# Minibinder designs against a MerR family regulator

The target was a MerR family transcriptional regulator from Chloroflexota.

Target sequence: MRSGSSLNNYRVSARTQEVRMTSRQQPDWDEPCFVISVVSRMVGVNAQTLRYYERIELVEPSRSGGNIRLYSQRDIERLRRIKTLVYDMGVNAAGVDVILRLTDQIQQLEGTVEVLRGELERVTEEG

Starting binder sequence: MSARELLREVLEEFITPEETELYMYYGDKFDDEELEEIIAYILEVAKKAKEKGEDVKFYAQKAIYYQLEFFQEFFEQ

This is the structural model for those sequences.
């Protein structure tokens, strides 16, 4: 359950927005910036299991120069999907791999349709 | 000095007191070994920036803010 502590509410002030403007860039979807301990707590999957998922190539985190595993937002979303498939649906590792590939393909096709629809609108606007 | 106290000191070098308290609020979810990993990463980023003659504060802040924004999104949904 999410808690709405008074400290968190304080952070949404106008001052908070001004500070974010000076550091303003959100991480790119693909930017590796989260260590395994943080990811473990946020996804709810222990670090040993996260290392196993890397070993069987379900996720490919980057390494820092000091050899610390770094996960991106894309990696974390992928881990959430792996967790759902394994723990909620009982899918084995090979099945997870296939499902994630098919899901990625579906998303890519849907994105292509959206692009083509936008192009159609642009072409027909001058008409 | 505990990992939690060391984390606070590291954060105070790079971010505001208000941001530090928010980070420490989420930091309560981590044990000492996990905090040590977080600290090591922040310090590695700072050390690399210093060795390259880059803006140490900027890169350390970037590493810290990415995690803090993720904490807020995840724990508050």
């Amino acid at each position: 359950m999410r808690s709405g502590s008074s400290l968190n509410n304080y952070r949404v002030s106008a001052r908070t927005q001004e500070v974010r403007m000076t550091s303003r860039q959100q991480p790119d979807w693909d930017e590796p910036c989260f260590v395994i301990s943080v990811v473990s707590r946020m996804v709810g999957v222990n670090a040993q299991t996260l290392r196993y998922y890397e070993r069987i190539e379900l996720v490919e985190p980057s390494r820092s120069g000091g050899n610390i595993r770094l996960y991106s937002q894309r990696d974390i979303e992928r881990l959430r999907r792996i967790k759902t498939l394994v723990y909620d649906m009982g899918v084995n590792a090979a099945g997870v791999d296939v499902i994630l590939r098919l899901t990625d393909q579906i998303q890519q096709l849907e994105g292509t349709v959206e692009v083509l629809r936008g192009e159609l609108e642009r072409v027909t606007e001058e008409g | 000095m505990s990992a939690r106290e060391l984390l606070r000191e590291v954060l105070e070098e790079f971010i505001t007191p208000e941001e530090t308290e928010l980070y420490m609020y989420y930091g309560d979810k981590f044990d000492d070994e996990e905090l040590e990993e977080i600290i090591a990463y922040i310090l590695e980023v700072a050390k690399k920036a210093k060795e390259k003659g880059e803006d140490v504060k900027f890169y350390a802040q970037k590493a810290i803010y990415y995690q803090l924004e993720f904490f807020q999104e995840f724990f508050e949904q």

All structures and changes in binding described here were predicted by computation, and none was measured in the lab.

## 1. F30L

When F30L was modeled, the complex with the target was destabilized. In the starting design, the first template, F30 lay in the loop before the binder's helix 3 and rested against target V38 and R41. The candidate could not be placed reliably, so the contacts of L30 were unknown. Leucine is also hydrophobic, but it may have lacked the broad, flat face needed to cover both residues.

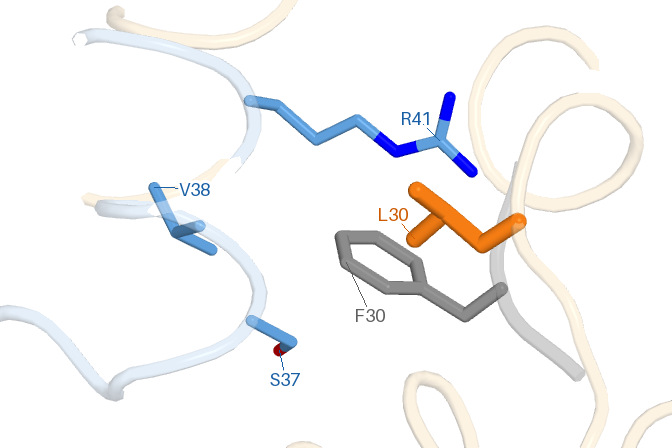
F30L beside target S37, V38 and R41, with the old side chain in gray, the new one in orange and target residues in blue. Here and below, any dashes link polar atoms that lie close in one sampled model; the text follows the consensus of the predictions, so the two can differ.

## 2. Y41H, K48E and Y65A

In predicted binding, Y41H, K48E and Y65A together lost to the template. Y41, on helix 3, had covered a hydrophobic patch formed by target V35, I68 and L70. Y65, on helix 4, had touched target S23, while K48 had no stable partner. No dependable binding geometry emerged. Shrinking both tyrosines plausibly cost packing, but the three effects could not be separated.

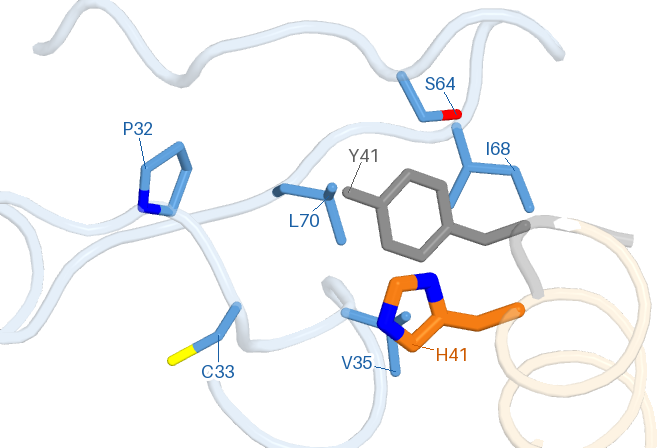
Y41H with target V35, S64, I68 and L70.

## 3. E18M, E44Y and Q67K

Versus the template, the candidate carrying E18M, E44Y and Q67K was predicted to bind worse. E44, on helix 3, had hydrogen-bonded to target S64 and the backbone of G65 and G66, an arrangement that suits a carboxylate better than a phenol. Binder E18 had leaned against target R11, and Q67 against target F34, where lysine would bring a charge close to an aromatic ring. With the candidate's position uncertain, no single mutation could be blamed.

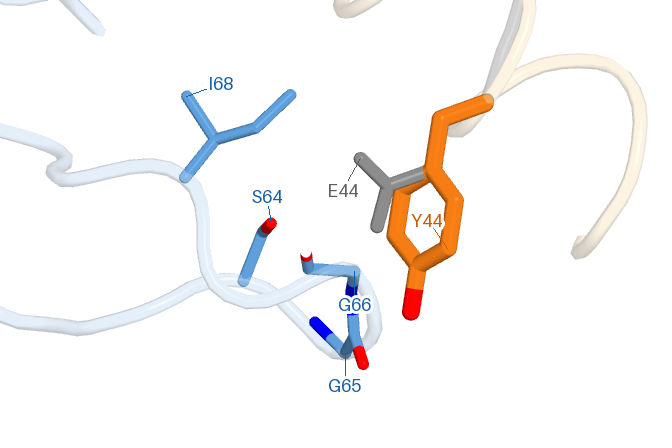
E44Y, laid onto the template's pose, near target S64, G65, G66 and I68.

## 4. E69W and E76R

Upon mutation to E69W and E76R, the complex was predicted to form far more readily. E69, on helix 4, had made a hydrogen bond to target Q26. W69 instead spread along the target from S23 through P27 and also reached Q73. Position 76 had no lasting contact as either glutamate or arginine.

The binder shifted, bringing its F70 against target V38 and its F74 against target R80. The large indole surface was the likelier source of the gain, although a contribution from the charge reversal at 76 could not be excluded. Both mutations entered the template.

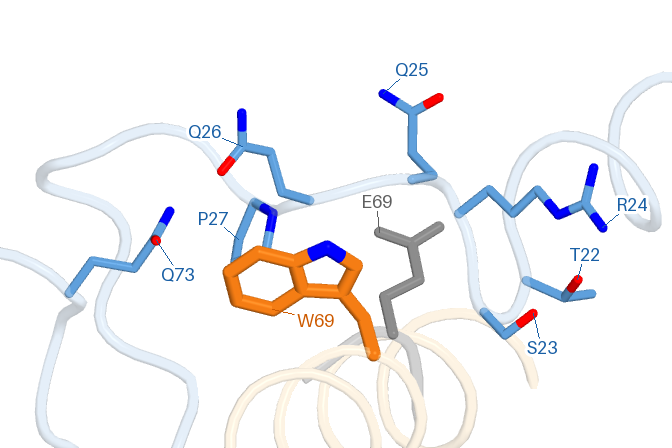
E69W with target T22 through P27 and Q73.

## 5. K29E, Y41M and K57V

When K29E, Y41M and K57V were introduced, predicted binding declined sharply. M41 kept target V35 but gave up I68 and L70, suggesting that a slender chain could not cover the patch as the ring had. E29 preserved the backbone hydrogen bond from K29 to target R41. V57 only grazed target Y10, replacing a lysine with no regular partner.

As the binder moved, E44 lost its bond to target S64, F70 left V38 and F74 left R80. The damage thus extended beyond the mutated sites, and the template was kept.

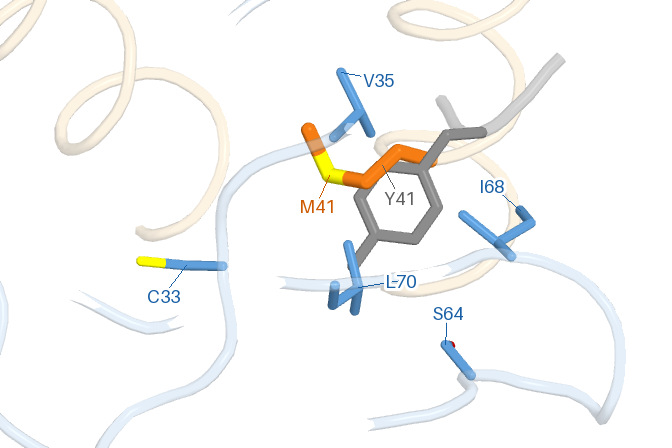
Y41M with target V35, S64, I68 and L70.

## 6. E37R and F58W

With E37R and F58W, binding was expected to fall far below the template's. E37, on helix 3, had lain against target V35 and hydrogen-bonded to both the side chain and backbone of S37. R37 lost these interactions and put a positive charge near target R51, a likely source of repulsion. On helix 4, F58 had only brushed target E18, and W58 found no consistent contact. Position 37 offered the clearer explanation, though it was not changed alone here.

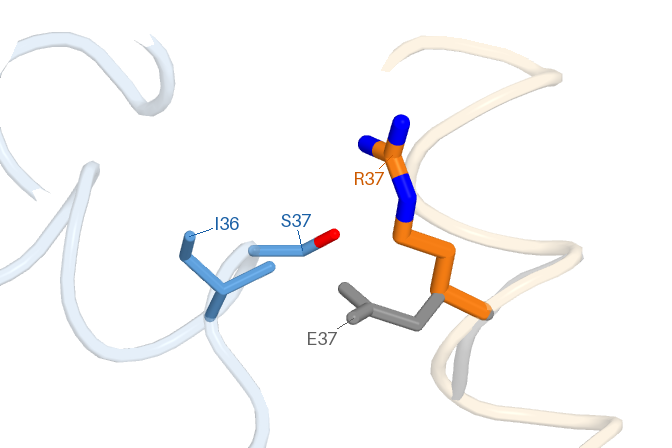
E37R near target I36 and S37, with the old binder laid onto the new pose.

## 7. F30W

Modeling F30W gave a less stable complex. Where phenylalanine had touched target V38 and R41, tryptophan lay against S37 and V38 and hydrogen-bonded to the S37 backbone. The binder repositioned, gaining hydrogen bonds from the Y26 backbone to target R41 and from Q67 to the backbone of target C33.

However, K29 lost its backbone bond to R41, E34 lost its salt bridge to R41, and E37 came away from V35. With leucine also disfavored, phenylalanine appeared to be the best fit of the three for preserving this network.

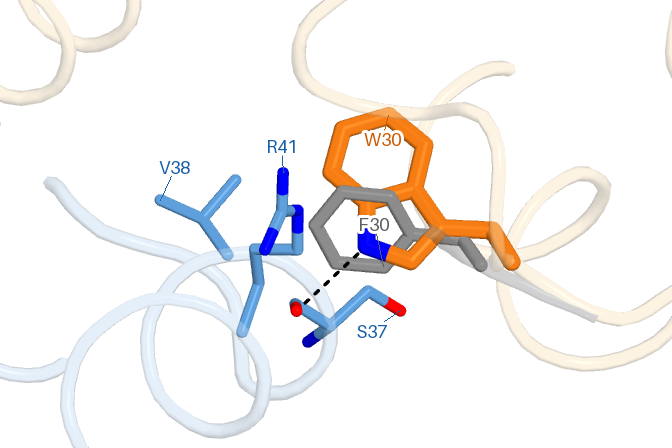
F30W near target S37, V38 and R41, with the old binder laid onto the new pose.

## 8. Y41I and K48A

Between the template and the candidate with Y41I and K48A, the predicted advantage went to the template. I41 still reached target V35, I68 and L70, and A48 gave up only a faint contact with G65. A shift in position even brought binder F58 and K62 against target M21, and Y65 against S23. The contacts did not explain the decline. A β-branched residue may have suited helix 3, or the patch, less well than tyrosine.

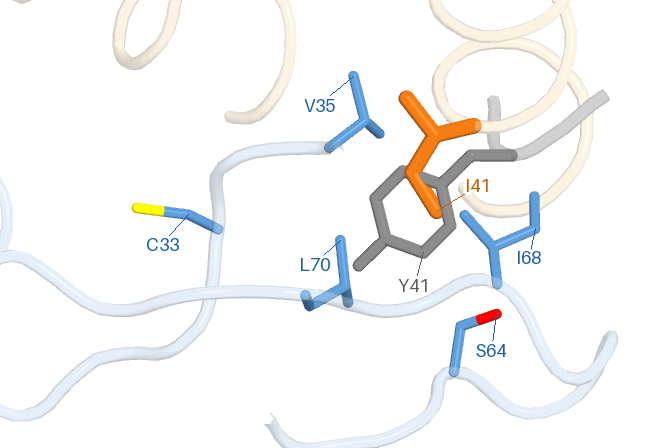
Y41I with target V35, S64, I68 and L70.

## 9. E37Y

Compared with the template, E37Y was predicted to bind less well. Tyrosine met target I36 and hydrogen-bonded to R51, while the binder moved enough for the E34 backbone to bond to target S37. Gone were the glutamate's own hydrogen bonds to S37 and its contact with V35. The new interactions apparently did not repay the loss of a well-placed carboxylate.

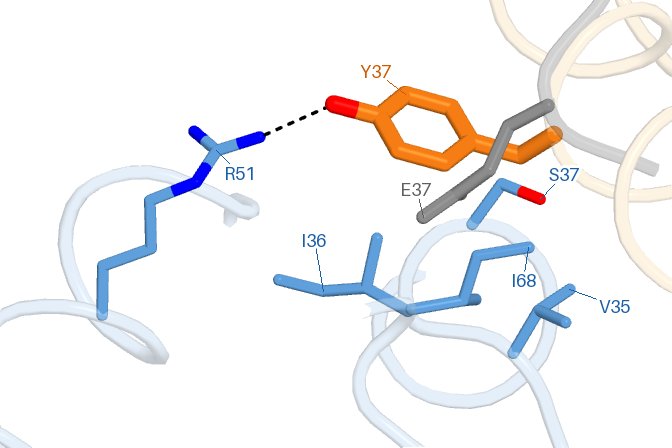
E37Y with target V35, I36, S37 and R51.

## 10. E37A, Y65V and L68N

After E37A, Y65V and L68N, the modeled complex formed far less readily. Alanine removed the group that had bonded to target S37. On helix 4, valine replaced a tyrosine that lay against target M21 and T22 in this template, and asparagine replaced a leucine that just skimmed S23. Both new residues there are relatively poor helix formers. Any of these changes could have mattered, and the candidate's placement was too uncertain to say which.

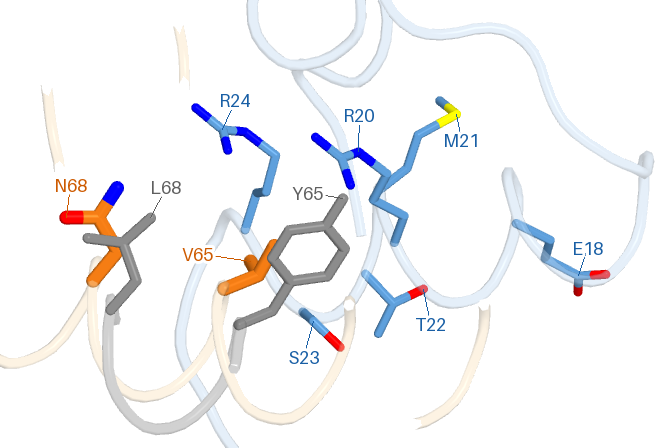
Y65V and L68N near target E18 and R20 through R24.

## 11. E37F

Introducing E37F alone caused a steep drop in predicted binding and left no trustworthy pose. Phenylalanine could neither reproduce the glutamate's hydrogen bonds to target S37 nor offer the hydroxyl with which tyrosine had reached R51. That may explain why it fared worse than tyrosine, and it suggested that this site needed a hydrogen-bond acceptor more than hydrophobic bulk.

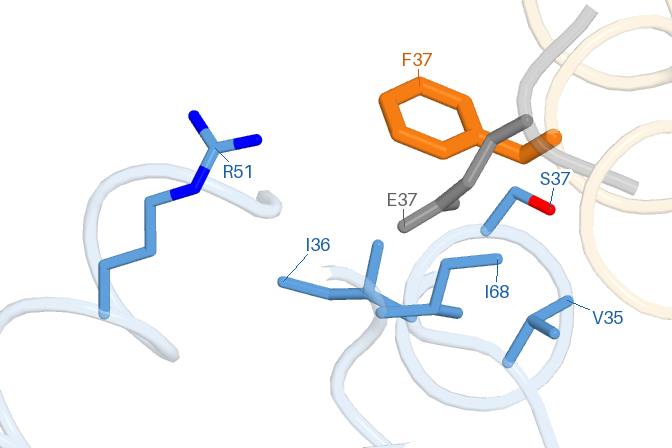
E37F near target V35, I36, S37 and R51.

## 12. Y65L

With Y65L, binding was expected to stay about level with the template's. The binder adjusted, and leucine settled against target S23 in place of the tyrosine's contacts with M21 and T22. This part of helix 4 seemed able to exchange one modest contact for another without needing an aromatic ring. The template retained Y65.

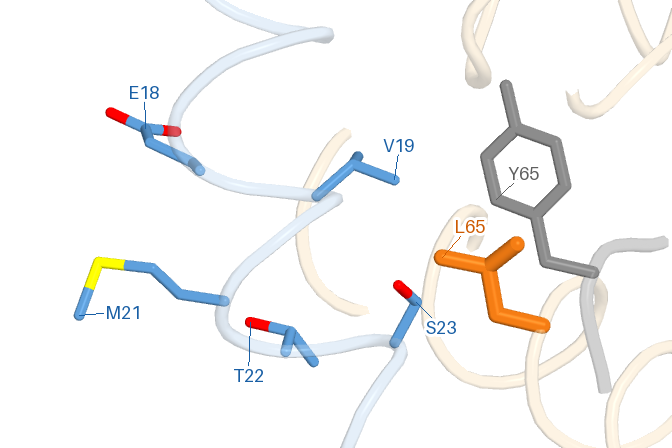
Y65L near target M21, T22 and S23.

## 13. W69Y

When W69Y was modeled, the complex lost stability. Tyrosine touched and hydrogen-bonded to target Q26 but relinquished the rest of the S23 to P27 stretch, along with Q73. The binder also shifted, separating F70 from target V38. Because R76 was still present, this candidate showed that tryptophan itself mattered to the prediction, probably through its wider coverage of the target.

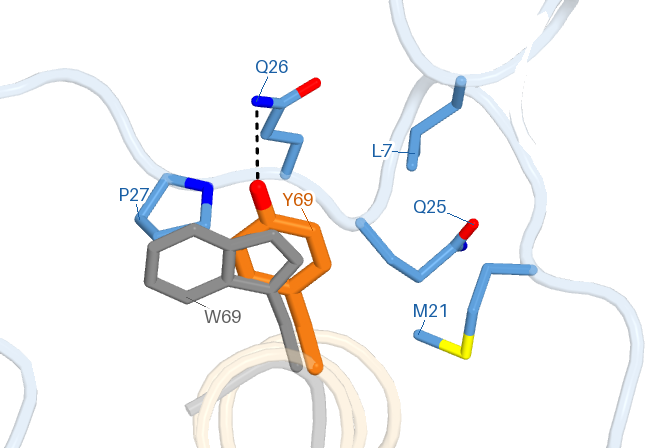
W69Y near target M21, Q25, Q26 and P27, with the old binder laid onto the new pose.

## 14. F70A

Against the template, F70A held the advantage in predicted binding. F70, on helix 4, had contacted target F34, V38, M42 and I76, whereas alanine kept only F34 and M42. Nearby, binder Q67 gained contact with F34 and a hydrogen bond to the C33 backbone, while on helix 3, E44 lost its bond to G65.

The ring may have crowded this hydrophobic surface, so that removing it let the helix seat better. A longer list of contacts had not meant a better fit. F70A was carried into the template.

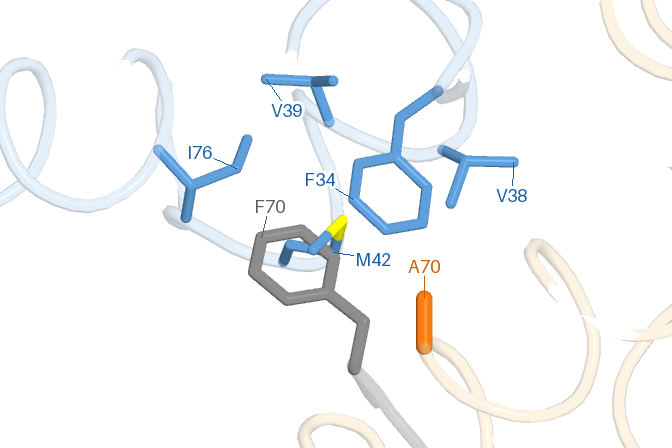
F70A with target F34, V38, M42 and I76.

## 15. Q67L, F74I and F75A

Relative to the updated template, the candidate with Q67L, F74I and F75A was predicted to bind better. All three sites lay on helix 4. L67 traded the glutamine's bond to the target C33 backbone for nonpolar contact with V38, while keeping F34. I74 retained target M42 and exchanged R80 for R41, taking over the partners of F75, as A75 no longer engaged the target.

Binder Q77 now touched M42 and bonded to its backbone, and E44 recovered its bond to G65, although F71 left V38. Aliphatic residues seemed to fit this surface better than the cluster of rings, but no mutation was isolated. All three joined the template.

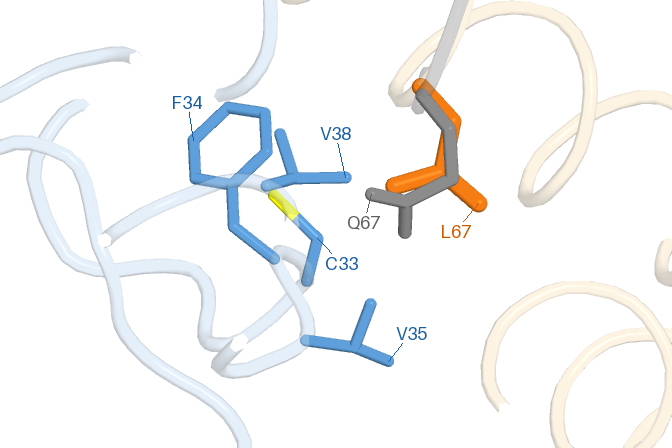
Q67L with target C33, F34, V35 and V38.

## 16. K48R

Upon K48R, the complex was predicted to form about as readily as before. On helix 3, lysine and arginine alike made only glancing contact with target G65. Exchanging one long, positive side chain for another at the rim of the interface evidently changed little, and K48 stayed.

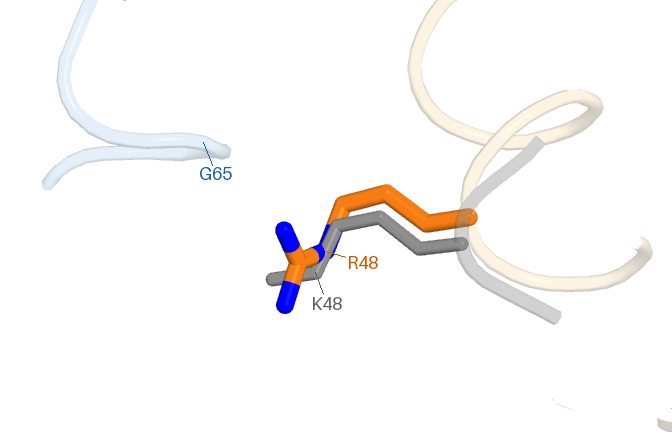
K48R near target G65.

## 17. E37Y and Y41H

When E37Y and Y41H were introduced together, predicted binding declined. Y37 lay along target V35, I36 and S37 and bonded to R51, but again lacked the glutamate's hydrogen bonds to S37. The smaller, more polar H41 kept V35 and L70 but lost I68. The binder's E34 backbone gained a bond to S37, and E44 met I68 while losing its bond to G65. Since E37Y alone had hurt an earlier template, the histidine's share was unclear. Neither mutation was kept.

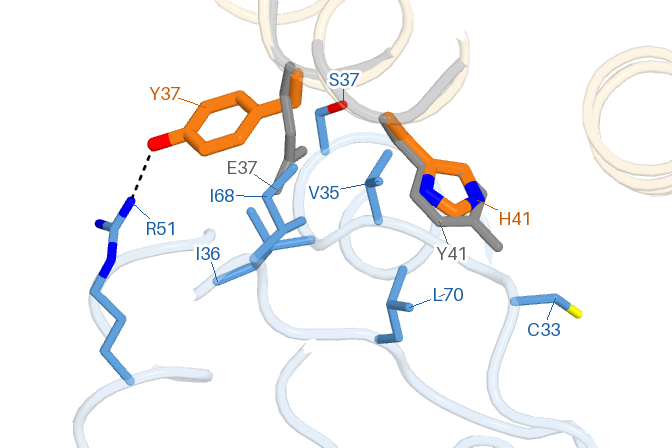
E37Y and Y41H near target V35, I36, S37, R51, I68 and L70, with the old binder laid onto the new pose.

## The best design and what the target favored

Candidate 15 was the best overall, carrying Q67L, E69W, F70A, F74I, F75A and E76R. It had a confidently modeled interface and was predicted to bind far better than the starting design.

Final binder sequence: MSARELLREVLEEFITPEETELYMYYGDKFDDEELEEIIAYILEVAKKAKEKGEDVKFYAQKAIYYLLWAFQEIARQ

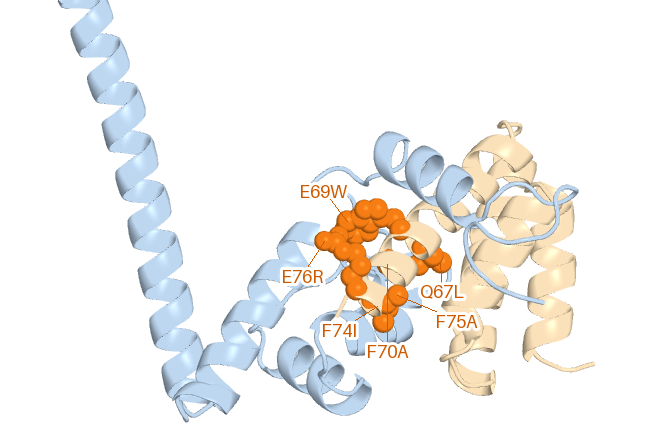
The whole final complex, with the target in pale blue, the binder in pale orange and side chains that differ from the start as orange spheres.

On binder helix 4, the predictions favored a large ring at 69 and compact nonpolar residues near it. W69 ended up against target T22, Q26, P27, F34 and Q73. L67, A70 and I74 together covered target F34, V38, R41 and M42, with alanine preferred to phenylalanine at 70. Y65L was tolerated, as was K48R on helix 3.

Along helix 3 and the preceding loop, the predictions favored the original residues: F30 against target V38 and R41, E37 bonded to S37, and Y41 across V35, I68 and L70. The salt bridges from E34 to target R41 and from K62 to target E31 also remained, as did the bonds from E44 to the S64 to G66 segment, though none of these binder residues was mutated alone.

The changes to avoid, by these predictions, were leucine or tryptophan at 30, tyrosine at 69, and loss of the carboxylate at 37, particularly for phenylalanine or for a positive charge near target R51. Every candidate that replaced Y41 also fared worse, although always in the company of other mutations.